The target is an LTD domain-containing protein from Armatimonadota.

Target sequence: MIRIVGVQRHESPQKEFILLQNQGSLRINLKGHVIASESAIANSDLSFAAHAFPDEALIPPGMYVLLSTGSGESRWTKTKEGALLYYAYMNRETPVWFHTNGAVHVLSLQHTYADRGPALLLR

Starting antibody Fv, with heavy (HC) and light (LC) chains each numbered sequentially: VH: QVQLQQSGPRLVRPSQTLSLTCAISGDSITGDLVYWSWIRQSPSRGLEWLGRTLYVNPWNNDYAVSVKSRITVNPDTSRNQFTLQLNSVTPEDTALYYCARSSLLGPPAAFDYWGQGTLVTVSS VL: QSALTQPASVSGSPGQSITISCTGTSSDIGGGNYVTWYQQHPDKAPKVLLYYVNRRPSGVSSRFSGSKSGNTASLTISGLQAEDQADYHCSSPSLLTPYVFGGGTKLTVL

A model of the two together, with the target as the first chain:
């Protein structure tokens, strides 16, 4: 299970981040997770204070993800203590979490229905 | 074996700047995702977090709203220490000042190491 | 004024159990699981007693336990001993500040 273990709000997007940890016993694909503010959920508007991970990154048990609001390229790093830390970026020009005074949530895919479109069947 | 050793004056006059230093041994001030904070304690207000610094970009500082206009926390990597500067002090800034450590990669929001404390009196 | 409410004092006799409350709001205690308790003896810095509501660091006696329900966290000390006489502080992150503290509770062992 991916859990939020830290939120650093800041008026500069480069200094704002959310820290996540895989607290389960299995590797977890980061793709399929969404970080959303309470206001994004309440207003039914995920275009502003939300982030869906596009990353095909397998997060080992106990290891971390740092989701920066700012700009950068996603990468694996190690802490000085040897823990794996995956950096992900929202690539925003303004802060996202700084103006949200509510909770921040982790949403995940529970079920996927796979279906082939009619165009595929014609071929 | 992490130890935080505080130093600085114990008497400051109103309108002057309060300056305190926290020297770190047994750990590096540039530790991964480690916050170095200043916290004060008074009988009327209890414990109050003032500000922190974090080595990530490379330095990210956060300050409590109540002091944000007057406070600076300065890391010094060459001396493995960090300082508190609080400008324009009043008698209401009289308190026991602590430096403290917390790690985002451990129990977050838990200050696991504290300095010995410095009682600072603000009076004329 | 602290954001978290603790009783100013609590007393008990050796061998008894006592409970110290820490009440906040949905923005702090009620919003997460990162409640920390500190023990502070006179003229000493605070020391982590419990974190994550109920987790004990190495070296902390199992006589100390914690719980949380809604917006209230509780510290329970069983088998009260003279050396438990100290100040006890709770803390939590909140939506407005990374760290908010209770006003502290002075425990007197009779």
């Amino acid at each position: 299970m991916i859990r939020i273990v830290g939120v650093q709000r800041h008026e500069s997007p480069q200094k704002e981040f959310i820290l996540l940890q895989n607290q389960g016993s299995l590797r977890i694909n980061l793709k399929g997770h969404v970080i959303a503010s309470e206001s994004a959920i309440a207003n039914s508007d995920l275009s502003f204070a939300a982030h869906a991970f596009p990353d095909e990154a397998l997060i080992p048990p106990g290891m971390y993800v740092l989701l920066s609001t700012g700009s950068g390229e996603s990468r694996w790093t190690k802490t000085k203590e040897g823990a794996l830390l995956y950096y992900a970026y929202m690539n925003r020009e303004t802060p996202v979490w700084f103006h949200t005074n509510g909770a921040v949530h982790v949403l995940s895919l529970q079920h996927t229905y796979a279906d082939r479109g009619p165009a595929l069947l014609l071929r | 074996q992490v130890q935080l050793q505080q130093s600085g004056p114990r008497l400051v006059r109103p309108s002057q700047t309060l300056s305190l230093t926290c020297a770190i041994s047994g750990d590096s001030i540039t530790g991964d995702l480690v916050y170095w904070s200043w916290i004060r304690q008074s009988p009327s207000r209890g414990l109050e977090w003032l500000g922190r610094t974090l080595y990530v970009n490379p330095w990210n500082n956060d300050y409590a709203v109540s002091v944000k206009s007057r406070i600076t926390v300065n890391p010094d990597t060459s001396r493995n220490q960090f300082t508190l500067q609080l400008n324009s002090v009043t008698p209401e800034d009289t308190a026991l000042y602590y430096c403290a450590r917390s790690s985002l990669l451990g129990p977050p929001a838990a200050f696991d190491y504290w300095g010995q404390g410095t009682l600072v009196t603000v009076s004329s | 004024q602290s954001a978290l409410t603790q009783p100013a004092s609590v007393s008990g006799s050796p061998g008894q159990s006592i409970t110290i409350s820490c009440t906040g709001t949905s923005s702090d205690i009620g919003g997460g699981n990162y409640v920390t308790w500190y023990q502070q003896h006179p003229d000493k810095a605070p020391k982590v007693l419990l974190y994550y509501v109920n987790r004990r660091p190495s070296g902390v006696s199992s006589r100390f336990s914690g719980s949380k329900s809604g917006n209230t966290a509780s510290l329970t000390i069983s088998g009260l001993q003279a050396e438990d006489q100290a100040d006890y502080h709770c803390s939590s992150p909140s939506l407005l500040t990374p760290y908010v503290f209770g006003g502290g509770t002075k425990l007197t062992v009779l």

Every structure here is a computer model, and every binding outcome is predicted from those models rather than measured.

## Design 1: HC Asp32

The first change puts leucine in place of HC Asp32, a CDR-H1 residue that rests against target Thr79 and hydrogen-bonds to the backbone of target Lys80.

The design ranks far worse than the start, which remains the baseline. The model gives no reliable placement for this variant, so its contacts are unknown. Possibly a purely hydrophobic side chain is a poor match for the polar groups nearby.

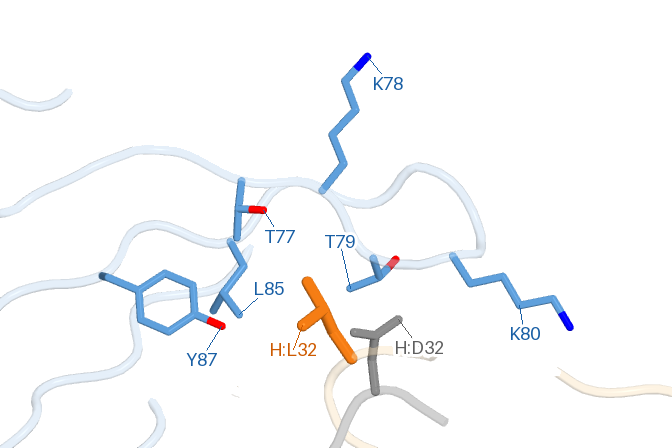
Leucine (orange) in place of HC Asp32 (gray), with target residues including Thr79 and Lys80 in blue. In every panel, a dashed line is a polar contact in that particular model; the text goes by what most predictions agree on, which may be fewer bonds.

## Design 2: HC Ala109

In CDR-H3, HC Ala109 has no lasting contact with the target. Histidine takes its place.

This change is predicted to be helpful and enters the baseline. The histidine hydrogen-bonds to the backbone of Val5, on a target strand, while HC Asn57 loses its bond to the backbone of target Gln14. The gain probably comes from a longer, polar side chain making a bond that alanine's methyl group cannot.

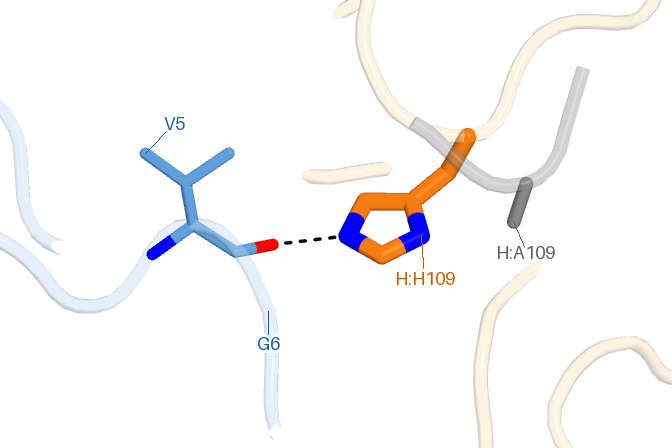
Histidine in place of HC Ala109, beside target Val5 and Gly6.

## Design 3: HC Pro58

Next comes glycine in place of HC Pro58, a CDR-H2 residue that makes no consistent target contact.

The design scores above the baseline and replaces it. Glycine only grazes target Lys15, but its neighbors engage: HC Val56 meets target Phe17, HC Asn57 regains its backbone partner at target Gln14, and HC Asn60 hydrogen-bonds to target Gln8. Removing proline's rigid ring may let the loop settle against the target.

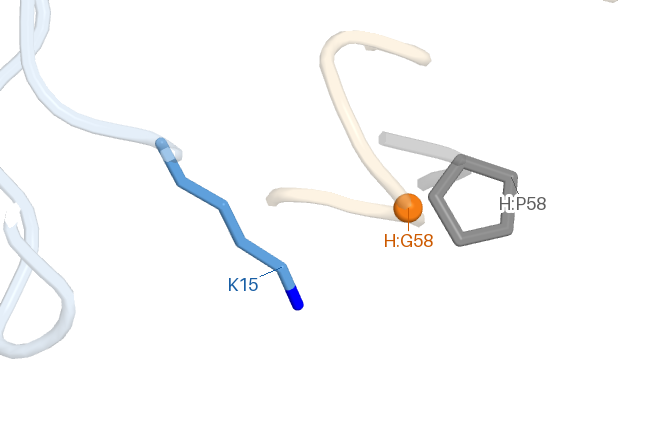
Glycine in place of HC Pro58, near target Lys15.

## Design 4: HC Asp32

This design has histidine in place of HC Asp32, which in the baseline hydrogen-bonds to the backbone of target Lys80.

It ranks about the same, and aspartate stays. Histidine gives up that bond but lies against target Leu85 and hydrogen-bonds to target Tyr87. Taken with the leucine result, this suggests that the position needs a side chain able to hydrogen-bond, though not necessarily a negative one.

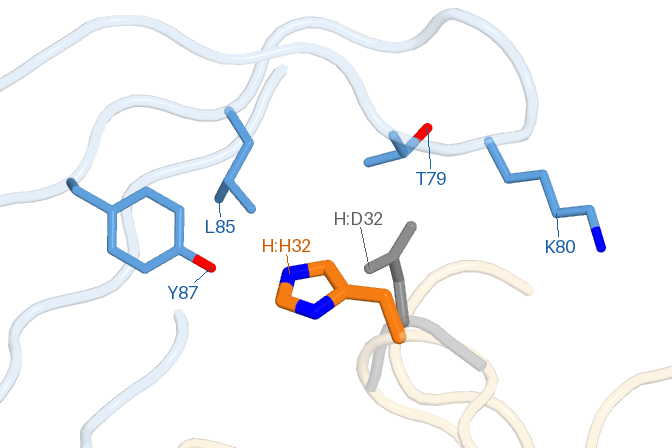
Histidine in place of HC Asp32, with target Thr79, Lys80, Leu85 and Tyr87.

## Design 5: HC Pro108

HC Pro108 in CDR-H3 sits against target Val5. Here leucine takes its place.

The result is expected to be a much weaker binder, so proline is kept. Leucine still touches target Val5, while HC Leu54 and HC Asn60 lose their contacts with target Gln8. The local contact does not explain so large a drop. Perhaps this proline, unlike the one removed from CDR-H2, holds its loop in a useful shape.

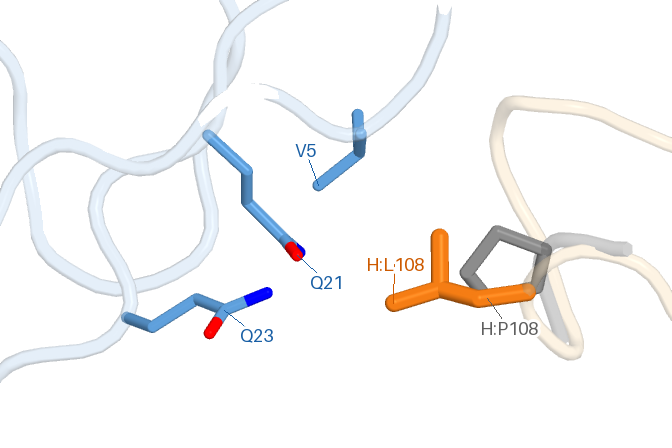
Leucine in place of HC Pro108, with target Val5, Gln21 and Gln23.

## Design 6: HC Leu105

Valine goes in place of HC Leu105, a CDR-H3 residue that nestles against target Tyr64 and Thr79 and hydrogen-bonds to that tyrosine through its own backbone.

The design scores below the baseline and is set aside. Valine keeps both interactions with target Tyr64 but misses Thr79, and HC Leu33 parts from target Leu66. The shorter side chain probably lacks the needed reach, and a new salt bridge between HC Asp27 and target Lys80 apparently does not compensate.

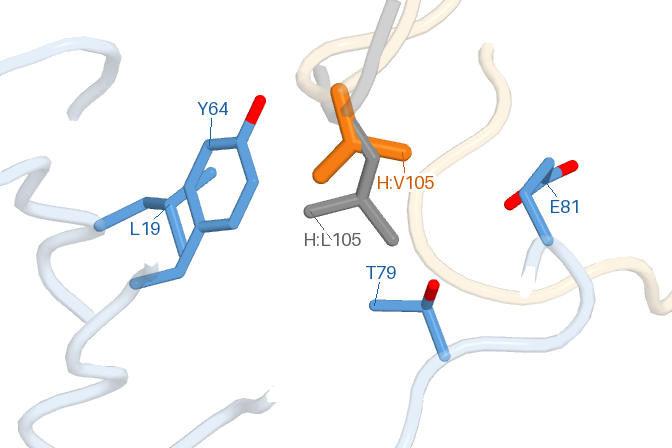
Valine in place of HC Leu105, with target Leu19, Tyr64, Thr79 and Glu81.

## Design 7: HC Asn57

Lysine is tried in place of HC Asn57, the CDR-H2 residue bonded to the backbone of target Gln14.

The ranking hardly moves, and the baseline stands. Lysine merely brushes target Gln14, Lys15 and Ser71. The asparagine's hydrogen bond thus seems to add little, as often happens when water can satisfy the same groups.

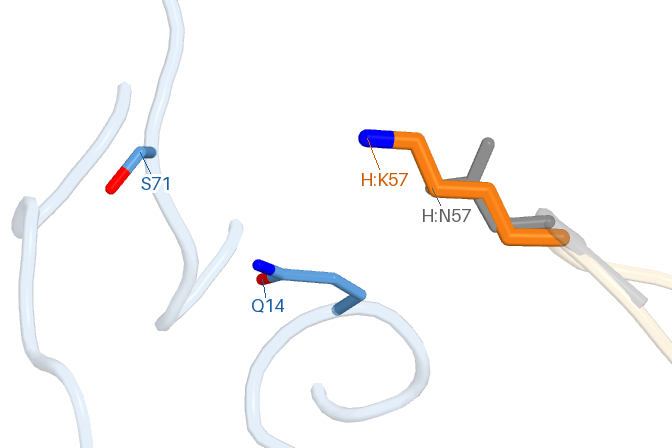
Lysine in place of HC Asn57, near target Gln14 and Ser71.

## Design 8: HC Val56

Also in CDR-H2, HC Val56 leans on target Phe17. This design puts phenylalanine in its place.

It is expected to be a stronger binder and becomes the baseline. The ring keeps the contact with target Phe17 and extends to target Lys15, Leu66 and Tyr87. Covering more of this largely hydrophobic patch likely outweighs the hydrogen bonds that HC Asn60 loses to target Gln8 and the Lys15 backbone.

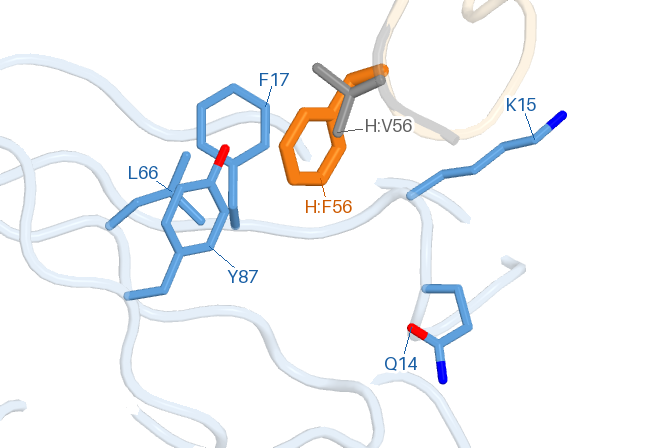
Phenylalanine in place of HC Val56, among target Lys15, Phe17, Leu66 and Tyr87.

## Design 9: LC Leu95

In CDR-L3, valine goes in place of LC Leu95, which lies across a target loop at Gly102 and Ala103.

The change is predicted to be harmless, but brings no gain and is not kept. Valine touches only target Gly102, which suggests that the contact with target Ala103 is dispensable.

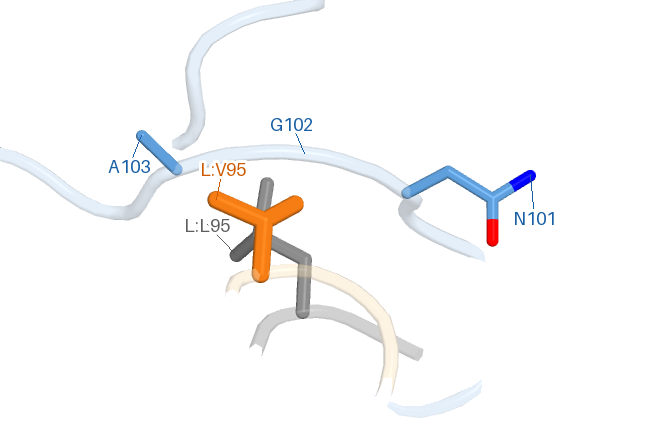
Valine in place of LC Leu95, beside target Asn101, Gly102 and Ala103.

## Design 10: HC Asn60

HC Asn60 in CDR-H2 now rests against target His10 and Lys15. Tyrosine takes its place.

This design ranks worse, so asparagine remains. Tyrosine contacts target Gln8 and His10, and two nearby hydrogen bonds disappear: one from the HC Trp59 backbone to target Lys15, the other from HC Asp62 to target Gln8. The bulky ring may crowd its neighbors out of these polar interactions.

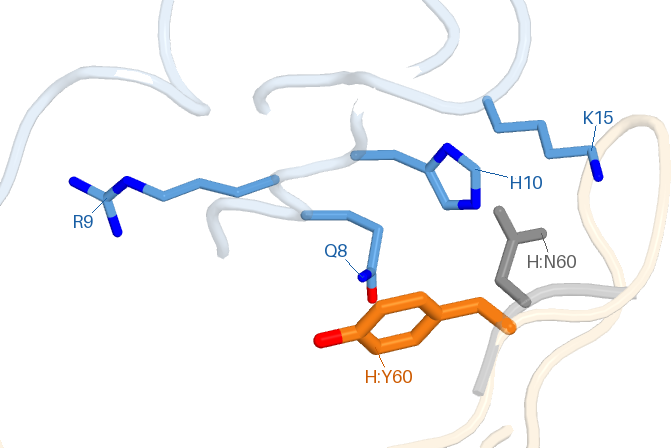
Tyrosine in place of HC Asn60, with target Gln8, Arg9, His10 and Lys15.

## Design 11: LC Tyr34

Methionine stands in place of LC Tyr34, a CDR-L1 residue that touches target Val5 and hydrogen-bonds to target Gln23 and the Ile4 backbone.

The design scores about level with the baseline, which is retained. Methionine keeps the contact with target Val5 but makes neither bond, and HC Pro108 slips off the same valine. The contacts do not explain why these losses cost so little.

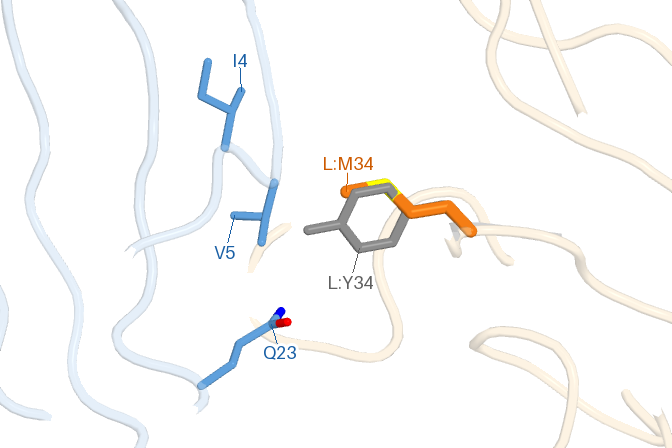
Methionine in place of LC Tyr34, with target Ile4, Val5 and Gln23.

## Design 12: LC Leu95

Here tyrosine goes in place of LC Leu95, the residue covering target Gly102 and Ala103.

Predicted binding is essentially unchanged, and leucine stays. The larger ring meets the same partners and finds no others. Since valine is also tolerated, this position probably lies at a roomy edge of the interface.

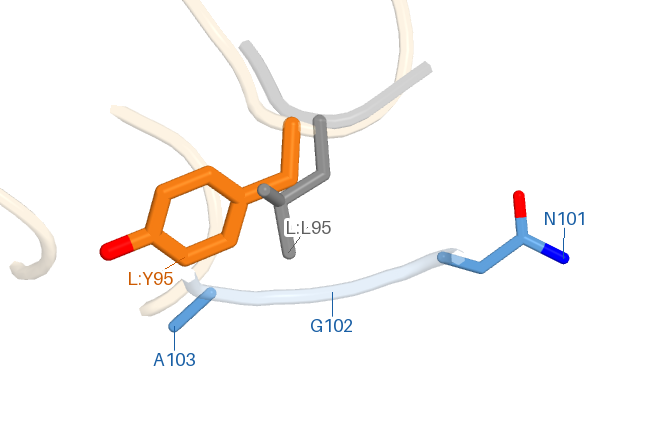
Tyrosine in place of LC Leu95, beside target Asn101, Gly102 and Ala103.

## Design 13: LC Tyr52

LC Tyr52 in CDR-L2 only skims target Gln21 and Gln23. Serine is put in its place.

The change comes out neutral and is not carried forward. Serine makes no persistent target contact, and LC Leu95 loses touch with target Ala103. The tyrosine probably buries too little surface for its removal to matter.

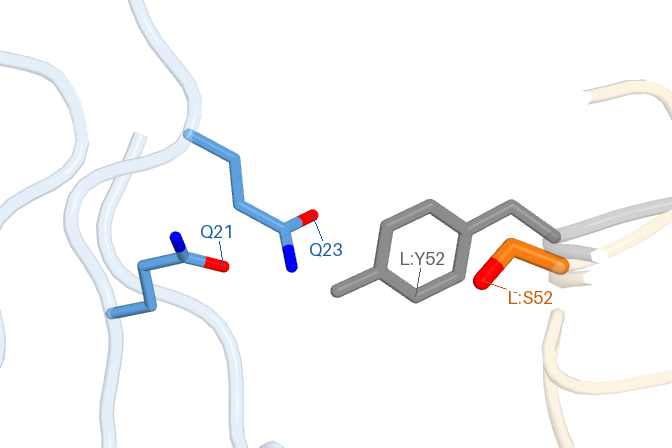
Serine in place of LC Tyr52, near target Gln21 and Gln23.

## Design 14: HC Leu105

Glutamate goes in place of HC Leu105, whose side chain meets target Tyr64 and Thr79 and whose backbone bonds to that tyrosine.

The design ranks alongside the baseline, so leucine is retained. Glutamate preserves those interactions, adds a hydrogen bond to target Thr79 and touches target Glu81. Meanwhile HC Asp32 loses its bond to target Lys80, and HC Leu33 leaves target Phe17 and Leu66, so gains and losses may cancel. Set beside valine, the result suggests that reach matters more here than hydrophobicity.

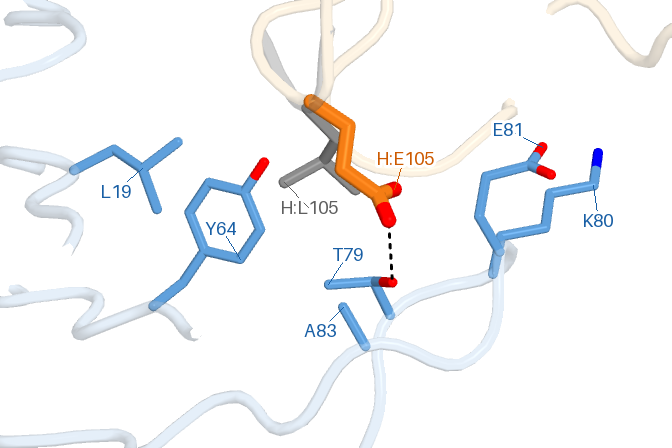
Glutamate in place of HC Leu105, with target residues including Tyr64, Thr79, Lys80 and Glu81.

## The final design

The best overall is design 8, which combines histidine in place of HC Ala109, glycine in place of HC Pro58 and phenylalanine in place of HC Val56. It ranks far better than the start, and its interface is modeled with confidence.

Final sequence: VH: QVQLQQSGPRLVRPSQTLSLTCAISGDSITGDLVYWSWIRQSPSRGLEWLGRTLYFNGWNNDYAVSVKSRITVNPDTSRNQFTLQLNSVTPEDTALYYCARSSLLGPPHAFDYWGQGTLVTVSS VL: QSALTQPASVSGSPGQSITISCTGTSSDIGGGNYVTWYQQHPDKAPKVLLYYVNRRPSGVSSRFSGSKSGNTASLTISGLQAEDQADYHCSSPSLLTPYVFGGGTKLTVL

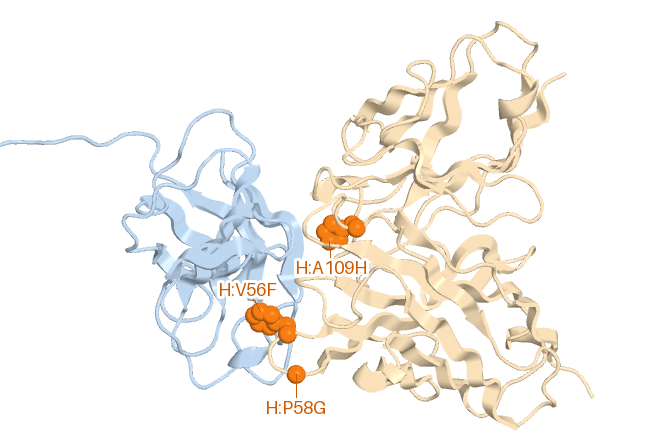
The final complex, with the target in pale blue, the binder in pale orange and side chains that differ from the start as orange spheres.

## What the predictions favor

The heavy chain carries most of the modeled interface. HC Leu33, HC Leu54, HC Phe56 and HC Leu104 together cover the target's hydrophobic strand residues Phe17, Leu19 and Leu66, and the predictions prefer an aromatic ring to valine at HC 56. Around this patch, HC Tyr35 and HC Asp62 hydrogen-bond to target Gln8, though these two and the three leucines are untested.

The predictions also favor histidine at HC 109 to reach the target's Val5 backbone, a hydrogen-bonding residue such as aspartate or histidine at HC 32, and a side chain at HC 105 long enough to meet target Thr79. Loop shape appears to matter too, with glycine preferred at HC 58 and proline at HC 108. HC 57 and LC 34, 52 and 95 accept the changes tried without benefit.

The changes predicted to be harmful, and so best avoided, are valine at HC 105, a bulky tyrosine at HC 60 and, above all, leucine at HC 32 or HC 108.